A tryptophan on a helix of the target, the cell wall hydrolase SleB domain-containing protein from Hyphomicrobiales, is the most distinctive residue of this site. It shares the surface with a methionine, several alanines and two arginines. The binder is a helical minibinder of 91 residues. Everything said here about structures and binding comes from computed predictions, with nothing measured.

Target sequence: MESERARELNCLARGIYFEARGESIRGMLAVGRVILNRVKSKAYPETVCGVVYQNKEKHNRCQFSFACDGKPDTIKERAEWGAILMHAAWLLASDKEETSPRLVRFATHYHADYVSPHWSRVLVLAGRIGHHLFYYDPTA

Starting binder: DDDDDDFIALGLAFARALERAKNEEVQEKLYKKLISFVRFRKRLRRVFDDDDDDDDDEKRRAFKRLRVEARRRRLEKLQRFIADVAAEEAR

Predicted structure:
């Protein structure tokens, strides 16, 4: 029987690895916070694994290589994986201290700085970290 | 930076242990230890960010050696804990 907490940690780390590896530490923590904020939102699945692997609707969104490219989801960069696991643990650590950049505290959306999704015109821009622009929904 | 290398090595050790663990109680032990360590390191970094006096090079070098040795001992204890948990499950 697998621990739910260990499974959720692994899913969070995998989400960060495939979505934000190569970004700064702040960028990786920001993406991880978006994942966790989605878990708390009624618009998204209730678990980290559900949010990260919400790709059945995304089978036509092949911009994420681990979802669509026909290759195994192999974690090739073991050193970065080790660091990302620690960052995921950092985000899951429960204390009153900041565990992620404040500007993404309520963010549920982000996009690469070279795209312009339609929803970016109706959500509130929280700020940029690295190559990503982060947004929150003021009605949520 | 030596702290970054130790951080990566510890992350890899936890990653291997979590990947191999089949027992829910072992997985919970590893998870809780990892969380406790990252909370401890966050508090420790905050306390020791304020280095205020380096007029005495010999005192500064002595503090640095003590910090390096304490970090090494803590890393060894964590790696031993991970190994002990893995051996416990194998029995």
């Amino acid at each position: 029987m697998e621990s739910e907490r260990a499974r959720e940690l692994n899913c969070l780390a995998r989400g960060i690895y495939f979505e934000a590896r190569g970004e700064s530490i702040r960028g990786m923590l920001a993406v991880g916070r978006v994942i966790l904020n989605r878990v708390k939102s009624k618009a998204y699945p209730e678990t980290v694994c559900g949010v990260v692997y919400q790709n059945k609707e995304k089978h036509n969104r092949c911009q994420f290589s681990f979802a669509c490219d026909g290759k195994p989801d192999t974690i090739k960069e073991r050193a970065e994986w080790g660091a990302i696991l620690m960052h995921a643990a950092w985000l899951l650590a429960s204390d009153k201290e900041e565990t992620s950049p404040r500007l993404v505290r309520f963010a549920t959306h982000y996009h690469a700085d070279y795209v312009s999704p339609h929803w970016s015109r109706v959500l509130v821009l929280a700020g940029r970290i690295g190559h990503h622009l982060f947004y929150y929904d003021p009605t949520a | 930076d030596d702290d970054d290398d130790d951080f990566i090595a510890l992350g890899l050790a936890f990653a291997r242990a979590l990947e191999r663990a089949k027992n829910e109680e072992v997985q919970e032990k590893l998870y809780k230890k990892l969380i406790s360590f990252v909370r401890f390191r966050k508090r420790l970094r905050r306390v020791f960010d304020d280095d205020d006096d380096d007029d005495d090079d010999e005192k500064r070098r002595a503090f640095k050696r003590l910090r390096v040795e304490a970090r090494r001992r803590r890393l060894e204890k964590l790696q031993r804990f991970i190994a002990d948990v893995a051996a416990e499950e194998a029995r």

At the start, the binder's first helix sets F7, I8 and L12 against target residues R78 to M86. Its second helix runs from the target's N-terminus past R5 and L9 to A89, W90 and A93. Mutations are always in the binder, and each variant is made from the parent sequence, the best design so far.

F14W with Y31Q comes out far behind in the prediction. Binder Y31 rests against target R5 and L9, whereas F14 only grazes target L85. The variant has no reliable placement on the target, so its new contacts cannot be read. Losing the tyrosine ring or adding bulk at position 14 could each be responsible.

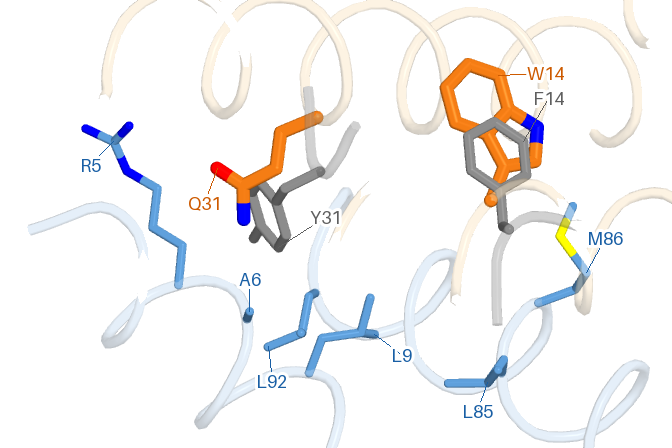
Y31Q and F14W near target R5, L9, L85 and M86, with old side chains gray, new ones orange and target residues blue. Dashes in these pictures mark polar contacts in a single prediction; the discussion ignores those that don't recur across predictions.

F7W with R46H improves predicted binding. In the first helix, F7 lay against target M86 alone, but W7 also reaches A83, H87 and W90 and hydrogen bonds to H87. Binder L10 now meets target M86, and L12 meets A79, while H46 gives up a salt bridge to target E97. The larger indole ring is a plausible source of the gain, though it is not tested alone. Both mutations enter the parent sequence.

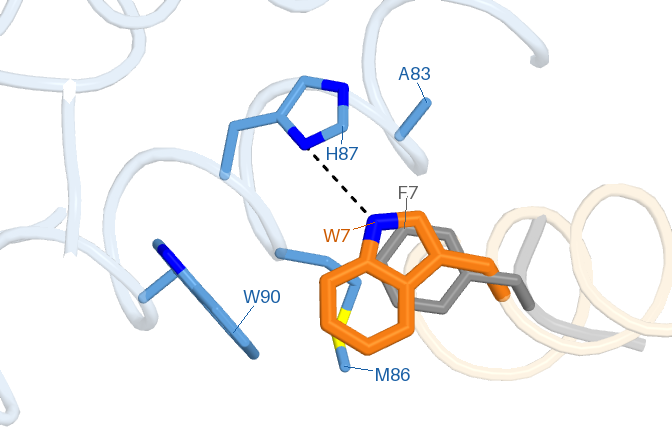
F7W beside target A83, M86, H87 and W90.

With E24A, K42P and R45F, predicted binding is essentially unchanged. A24 keeps the backbone hydrogen bond to target M1, which needs no particular side chain. P42 loses the lysine's hold on target W90 and T99, while F45 settles against W90 and binder W7 slips off it. Gains and losses may cancel, and the parent sequence stands.

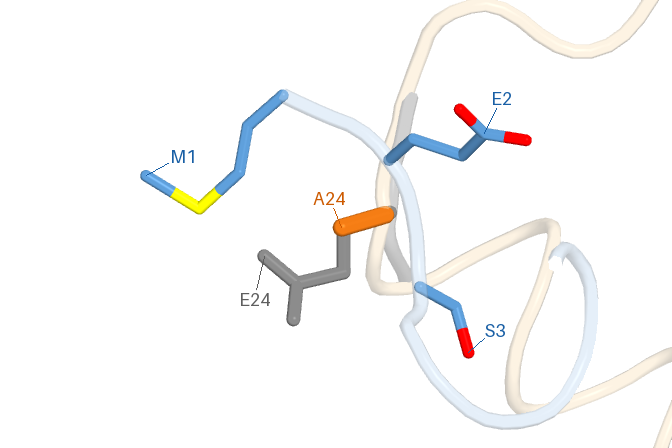
E24A beside target M1, E2 and S3.

Y31E with I35L falls far behind in the prediction. In the parent's second helix, Y31 covers target R5 and L9, and I35 covers A89 and A93. No dependable arrangement emerges for the variant. Glutamate might suit an arginine but is a poor partner for leucine, although the reshaped side chain at position 35 may also matter.

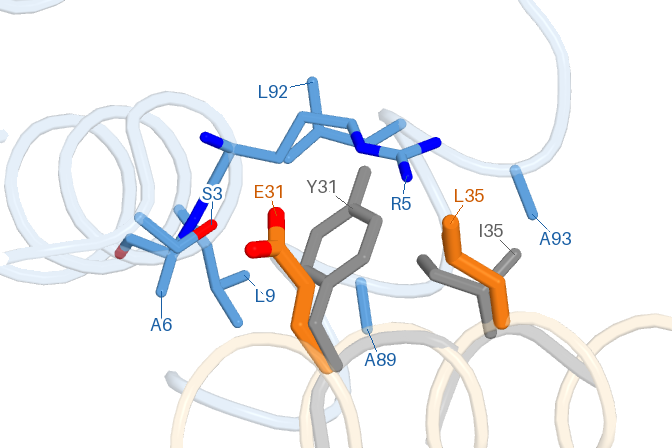
Y31E and I35L laid onto the parent's pose, near target R5, L9, A89 and A93.

G11Y alone sharply reduces predicted binding. Binder G11 sits just within reach of target G82, L85 and M86, and the tyrosine variant finds no convincing fit. A glycine facing a glycine lets helices approach closely, so there is probably too little room for a rigid aromatic ring.

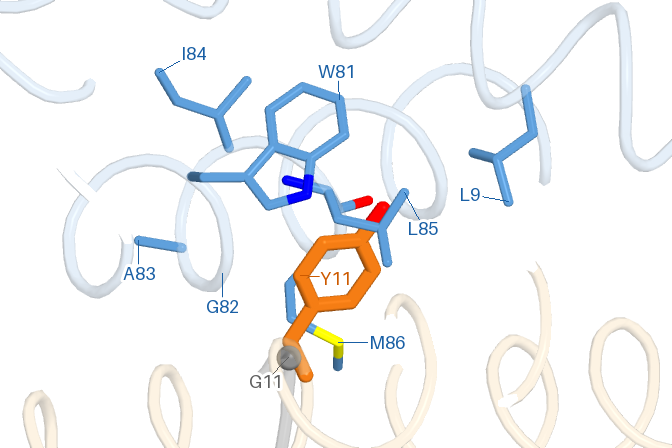
G11Y laid onto the parent's pose, near target G82, L85 and M86.

Predicted binding also drops steeply with E19N and E28L. Binder E19 forms a salt bridge with target R78, and E28 forms one with R5 while hydrogen bonding to S3. The variant cannot be placed with confidence. Removing the acidic partners of both arginines is a likely cause, but the two effects cannot be separated.

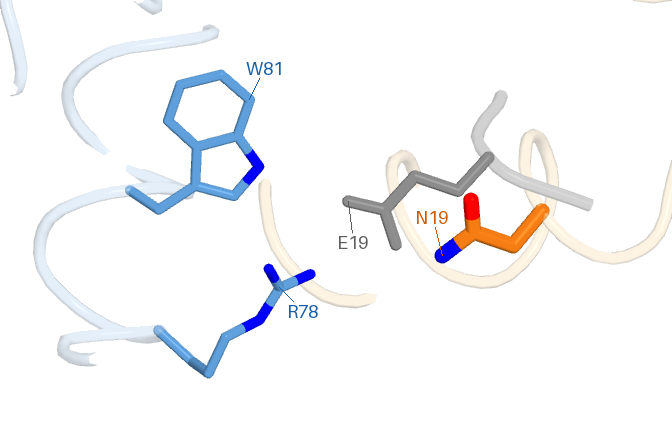
E19N laid onto the parent's pose, beside target R78 and W81.

E24P, K42Q and R74E together come out ahead in the prediction. P24 loses the backbone hydrogen bond to target M1, since proline has no amide hydrogen. Q42 keeps the lysine's contact with target W90 and the hydrogen bond to its backbone, but leaves T99. Position 74, in the third helix, has no lasting target contact either way. The contacts do not explain the gain, and all three mutations are carried forward.

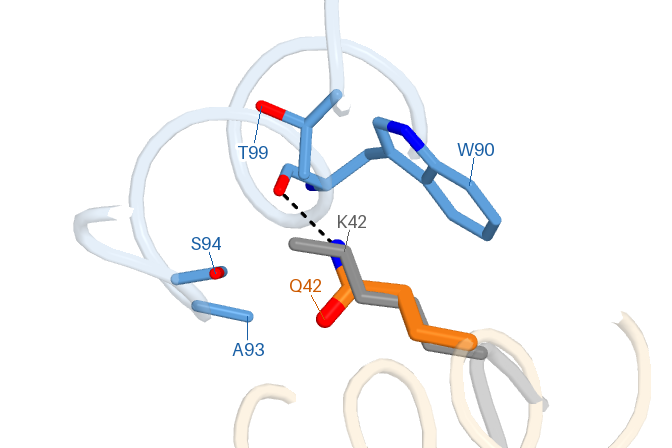
K42Q among target W90, A93, S94 and T99.

E28D with L34F leaves predicted binding greatly reduced. The shorter D28 no longer pairs with target R5, and F34 touches M86 but not A89, where leucine touched both. The binder shifts, and its E19 loses the salt bridge to target R78. Both mutations preserve chemical class, which suggests that reach or shape matters here.

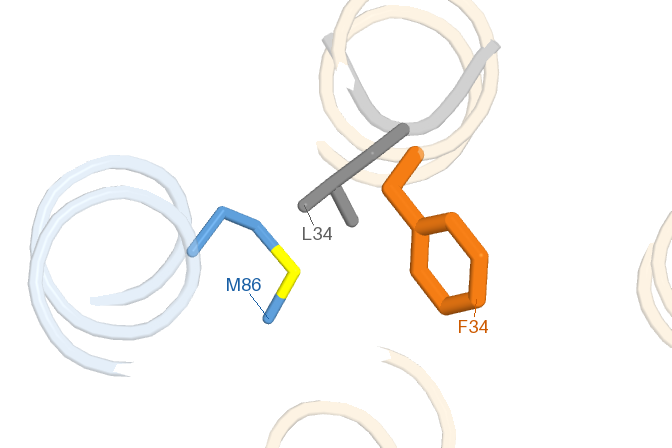
L34F beside target M86, with the parent laid onto the new pose.

R45K makes no appreciable difference to predicted binding. The arginine lies against target W90, and the lysine only brushes it. This contact at the edge of the site seems to contribute little, and R45 stays.

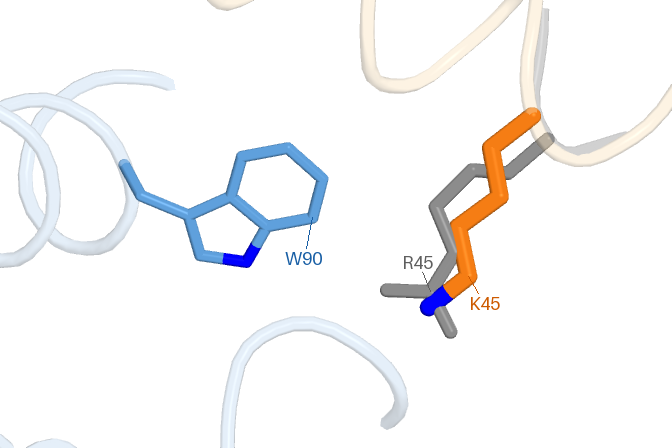
R45K beside target W90.

The variant with F14R, E19Y and R45I ends up far behind in the prediction, without a trustworthy model of the complex. It puts a charge at a position near target L85, removes the acid paired with target R78 and shortens the side chain on target W90. The first two look more disruptive, but none is isolated.

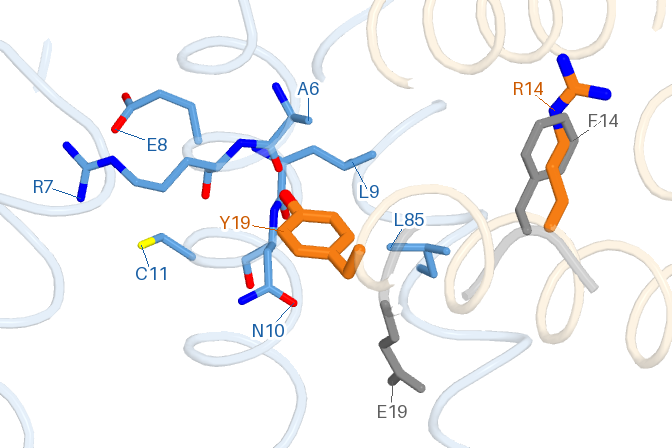
E19Y and F14R laid onto the parent's pose, near target residues A6 to C11 and L85.

A15V, K32Q and Q42W reduce predicted binding by a wide margin. V15 presses on target W81 and L85, which alanine only skimmed, and Q32 removes a positive charge near target R5. However, W42 touches target W90 without the glutamine's hydrogen bond to its backbone. Binder R16 also ends up near the like charge of target R78, while L12 loses target G82 and V38 loses A93. These costs may outweigh the added nonpolar contact.

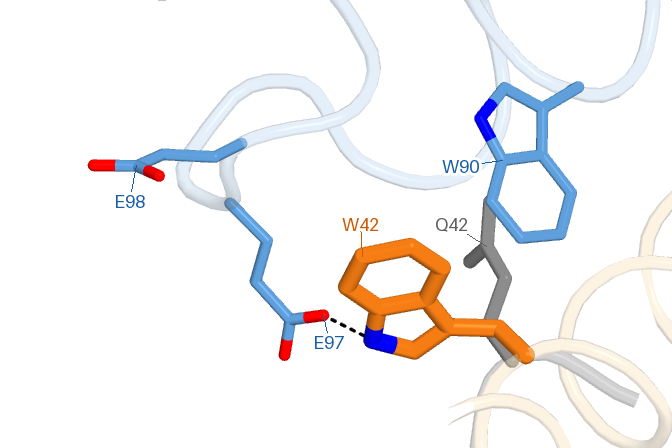
Q42W near target W90, E97 and E98, with the parent laid onto the new pose.

For L10F, predicted binding is about the same. Leucine and phenylalanine both rest on target M86, so either nonpolar side chain appears to serve. The parent sequence keeps L10.

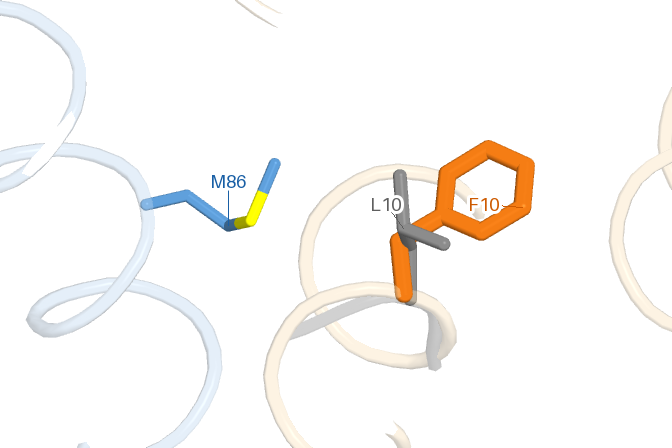
L10F beside target M86.

P24Q with R39S comes out well behind in the prediction, by a large margin. Binder R39 lay against target A93 and hydrogen bonded to its backbone, whereas S39 holds nothing consistently. The binder docks differently, with position 24 moving from target M1 and S3 to the fringe of K96 and E98. Since glutamate and alanine were both accommodated at 24, the lost arginine is the stronger suspect.

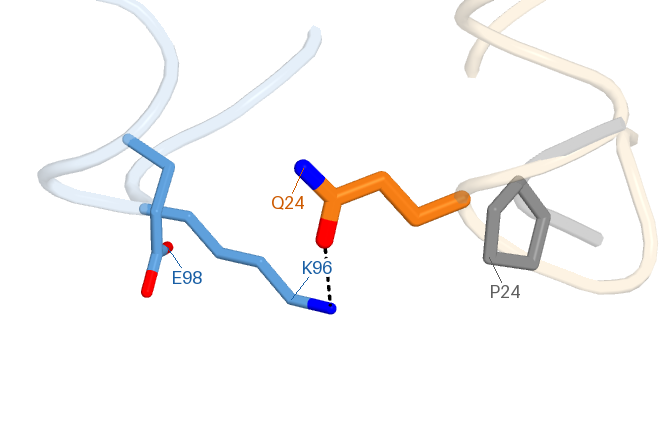
P24Q near target K96 and E98, with the parent laid onto the new pose.

L34D on its own causes a large fall in predicted binding, and no credible complex forms. Binder L34 sits on target M86 and A89 in the middle of the interface. An aspartate there would probably have to shed water without finding a compensating charge.

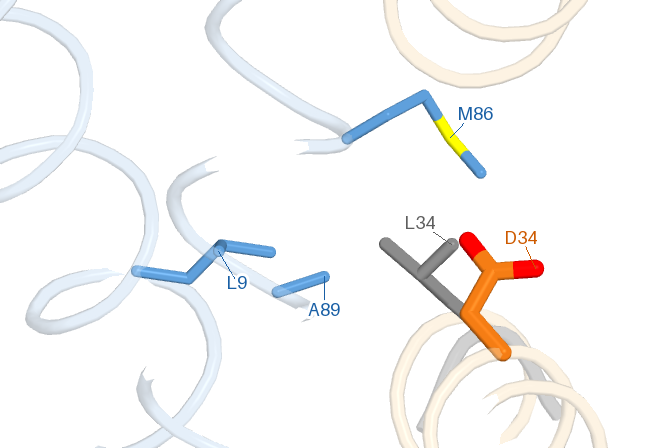
L34D laid onto the parent's pose, near target L9, M86 and A89.

A15D comes out ahead in the prediction. The alanine was only loosely in touch with target R78, W81 and L85. The aspartate forms a salt bridge with R78, hydrogen bonds to W81 and lies against L85. Binder E19 gives up its own bridge to R78, while F14 gains target L9 and L18 gains A6. Unlike position 34, this spot offers an acid both a positive charge and a hydrogen bond donor, which likely explains the gain. D15 joins the parent sequence.

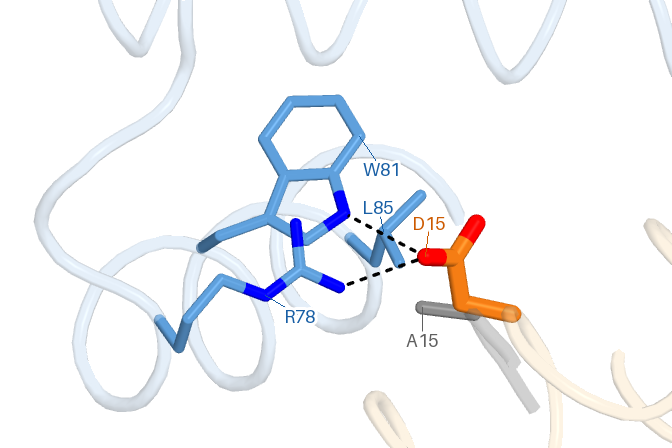
A15D with target R78, W81 and L85.

Predicted binding is reduced by W7V, G11M and Y31S. V7 scarcely reaches target M86 and leaves W90 uncovered. M11 lies against target G82 and M86, so a flexible side chain can fit at this position. S31 touches target R5 and A6 but not L9, and binder L10, F14 and L18 also lose contacts. Removing two large aromatic rings may cost more than the methionine returns.

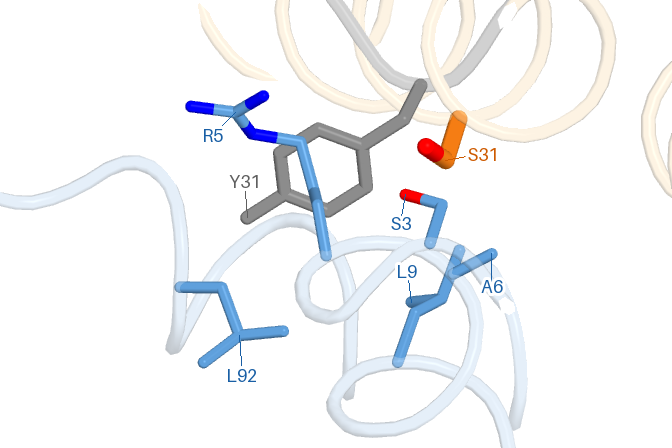
Y31S near target S3, R5, A6, L9 and L92.

H46R leaves predicted binding effectively unchanged. Histidine has no regular partner, while arginine bridges to target E98 but also approaches the positive K96, so attraction and repulsion may offset each other. H46 stays. The indifference of this position suggests that F7W drove the earlier gain.

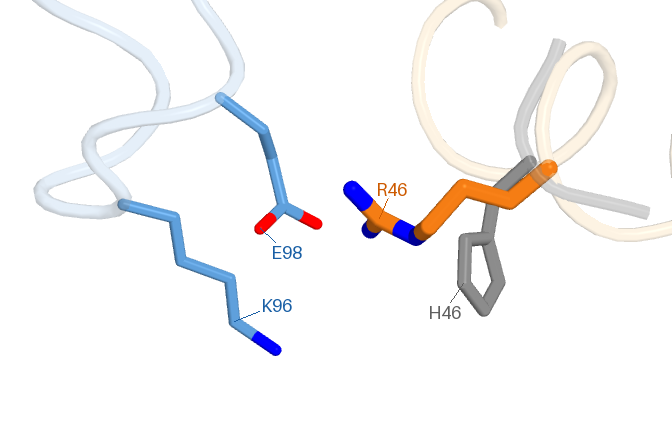
H46R near target K96 and E98.

Q27L, Y31F and Q42R together land far behind in the prediction. L27 stays near target E2 and S3 but cannot make the glutamine's hydrogen bond to the S3 backbone. F31 keeps the tyrosine's contacts with target R5 and L9. R42 still touches target W90, but trades the hydrogen bond to its backbone for a salt bridge and hydrogen bond with E98. The lost hydrogen bonds may matter, though the contacts do not fully explain so large a drop.

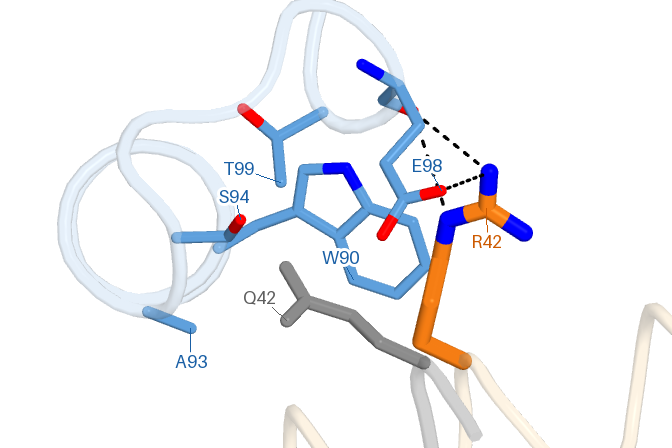
Q42R among target W90, A93, S94, E98 and T99.

With E28R and R39E, predicted binding is heavily reduced. In the parent, E28 engages target S3 and R5, and R39 holds the backbone of A93. The variant binds elsewhere in the model, with R28 on target W90 and E39 on target I25. In the parent's arrangement, R28 would face another arginine and E39 could not donate a hydrogen bond, so either reversal could displace the binder.

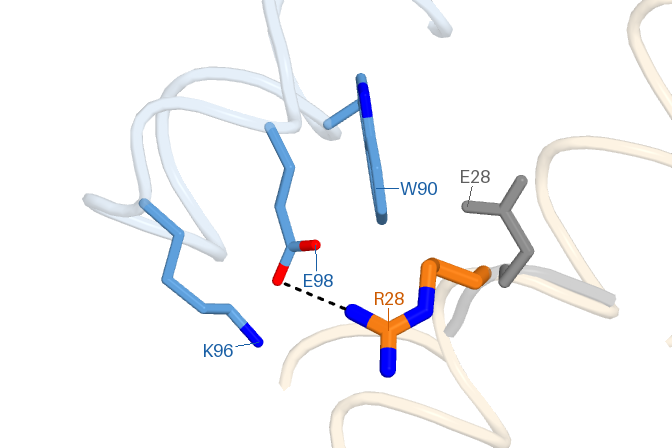
E28R near target W90, K96 and E98, with the parent laid onto the new pose.

The best design carries F7W, A15D, E24P, K42Q, R46H and R74E. It comes out far ahead of the starting binder in the prediction, and its interface is modelled with confidence.

Final binder: DDDDDDWIALGLAFDRALERAKNPEVQEKLYKKLISFVRFRQRLRHVFDDDDDDDDDEKRRAFKRLRVEARRRELEKLQRFIADVAAEEAR

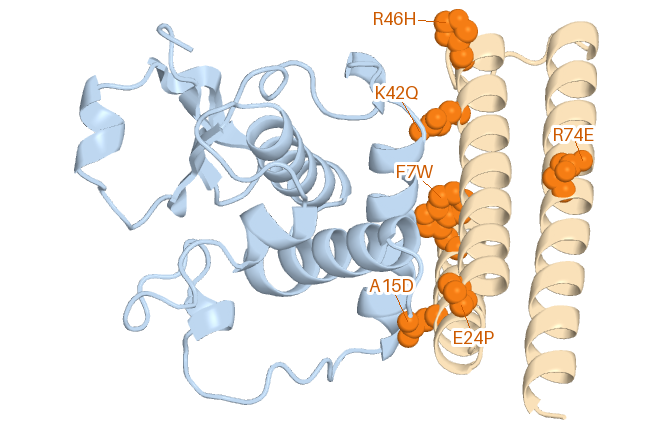
The final complex, with the target pale blue, the binder pale orange and side chains that differ from the start as orange spheres.

The predictions favor a nonpolar center over target M86, A89, W90 and A93, supplied by tryptophan at binder position 7, leucine or phenylalanine at 10, leucine at 34, and I35 and V38. They also favor an acid for each of the site's target arginines: aspartate at 15 for R78 and neighboring W81, and glutamate at 28 for R5.

On weaker evidence, drawn from combined mutations, they favor tyrosine at 31 over target R5 and L9, and hydrogen bond donors at 27, 39 and 42 for the backbone of target S3, A93 and W90. Binder positions 45 and 46 appear tolerant, and salt bridges to target E97 or E98 bring no evident benefit. The clearest things to avoid are a bulky ring at position 11, opposite target G82, and an acid at position 34, against target M86 and A89.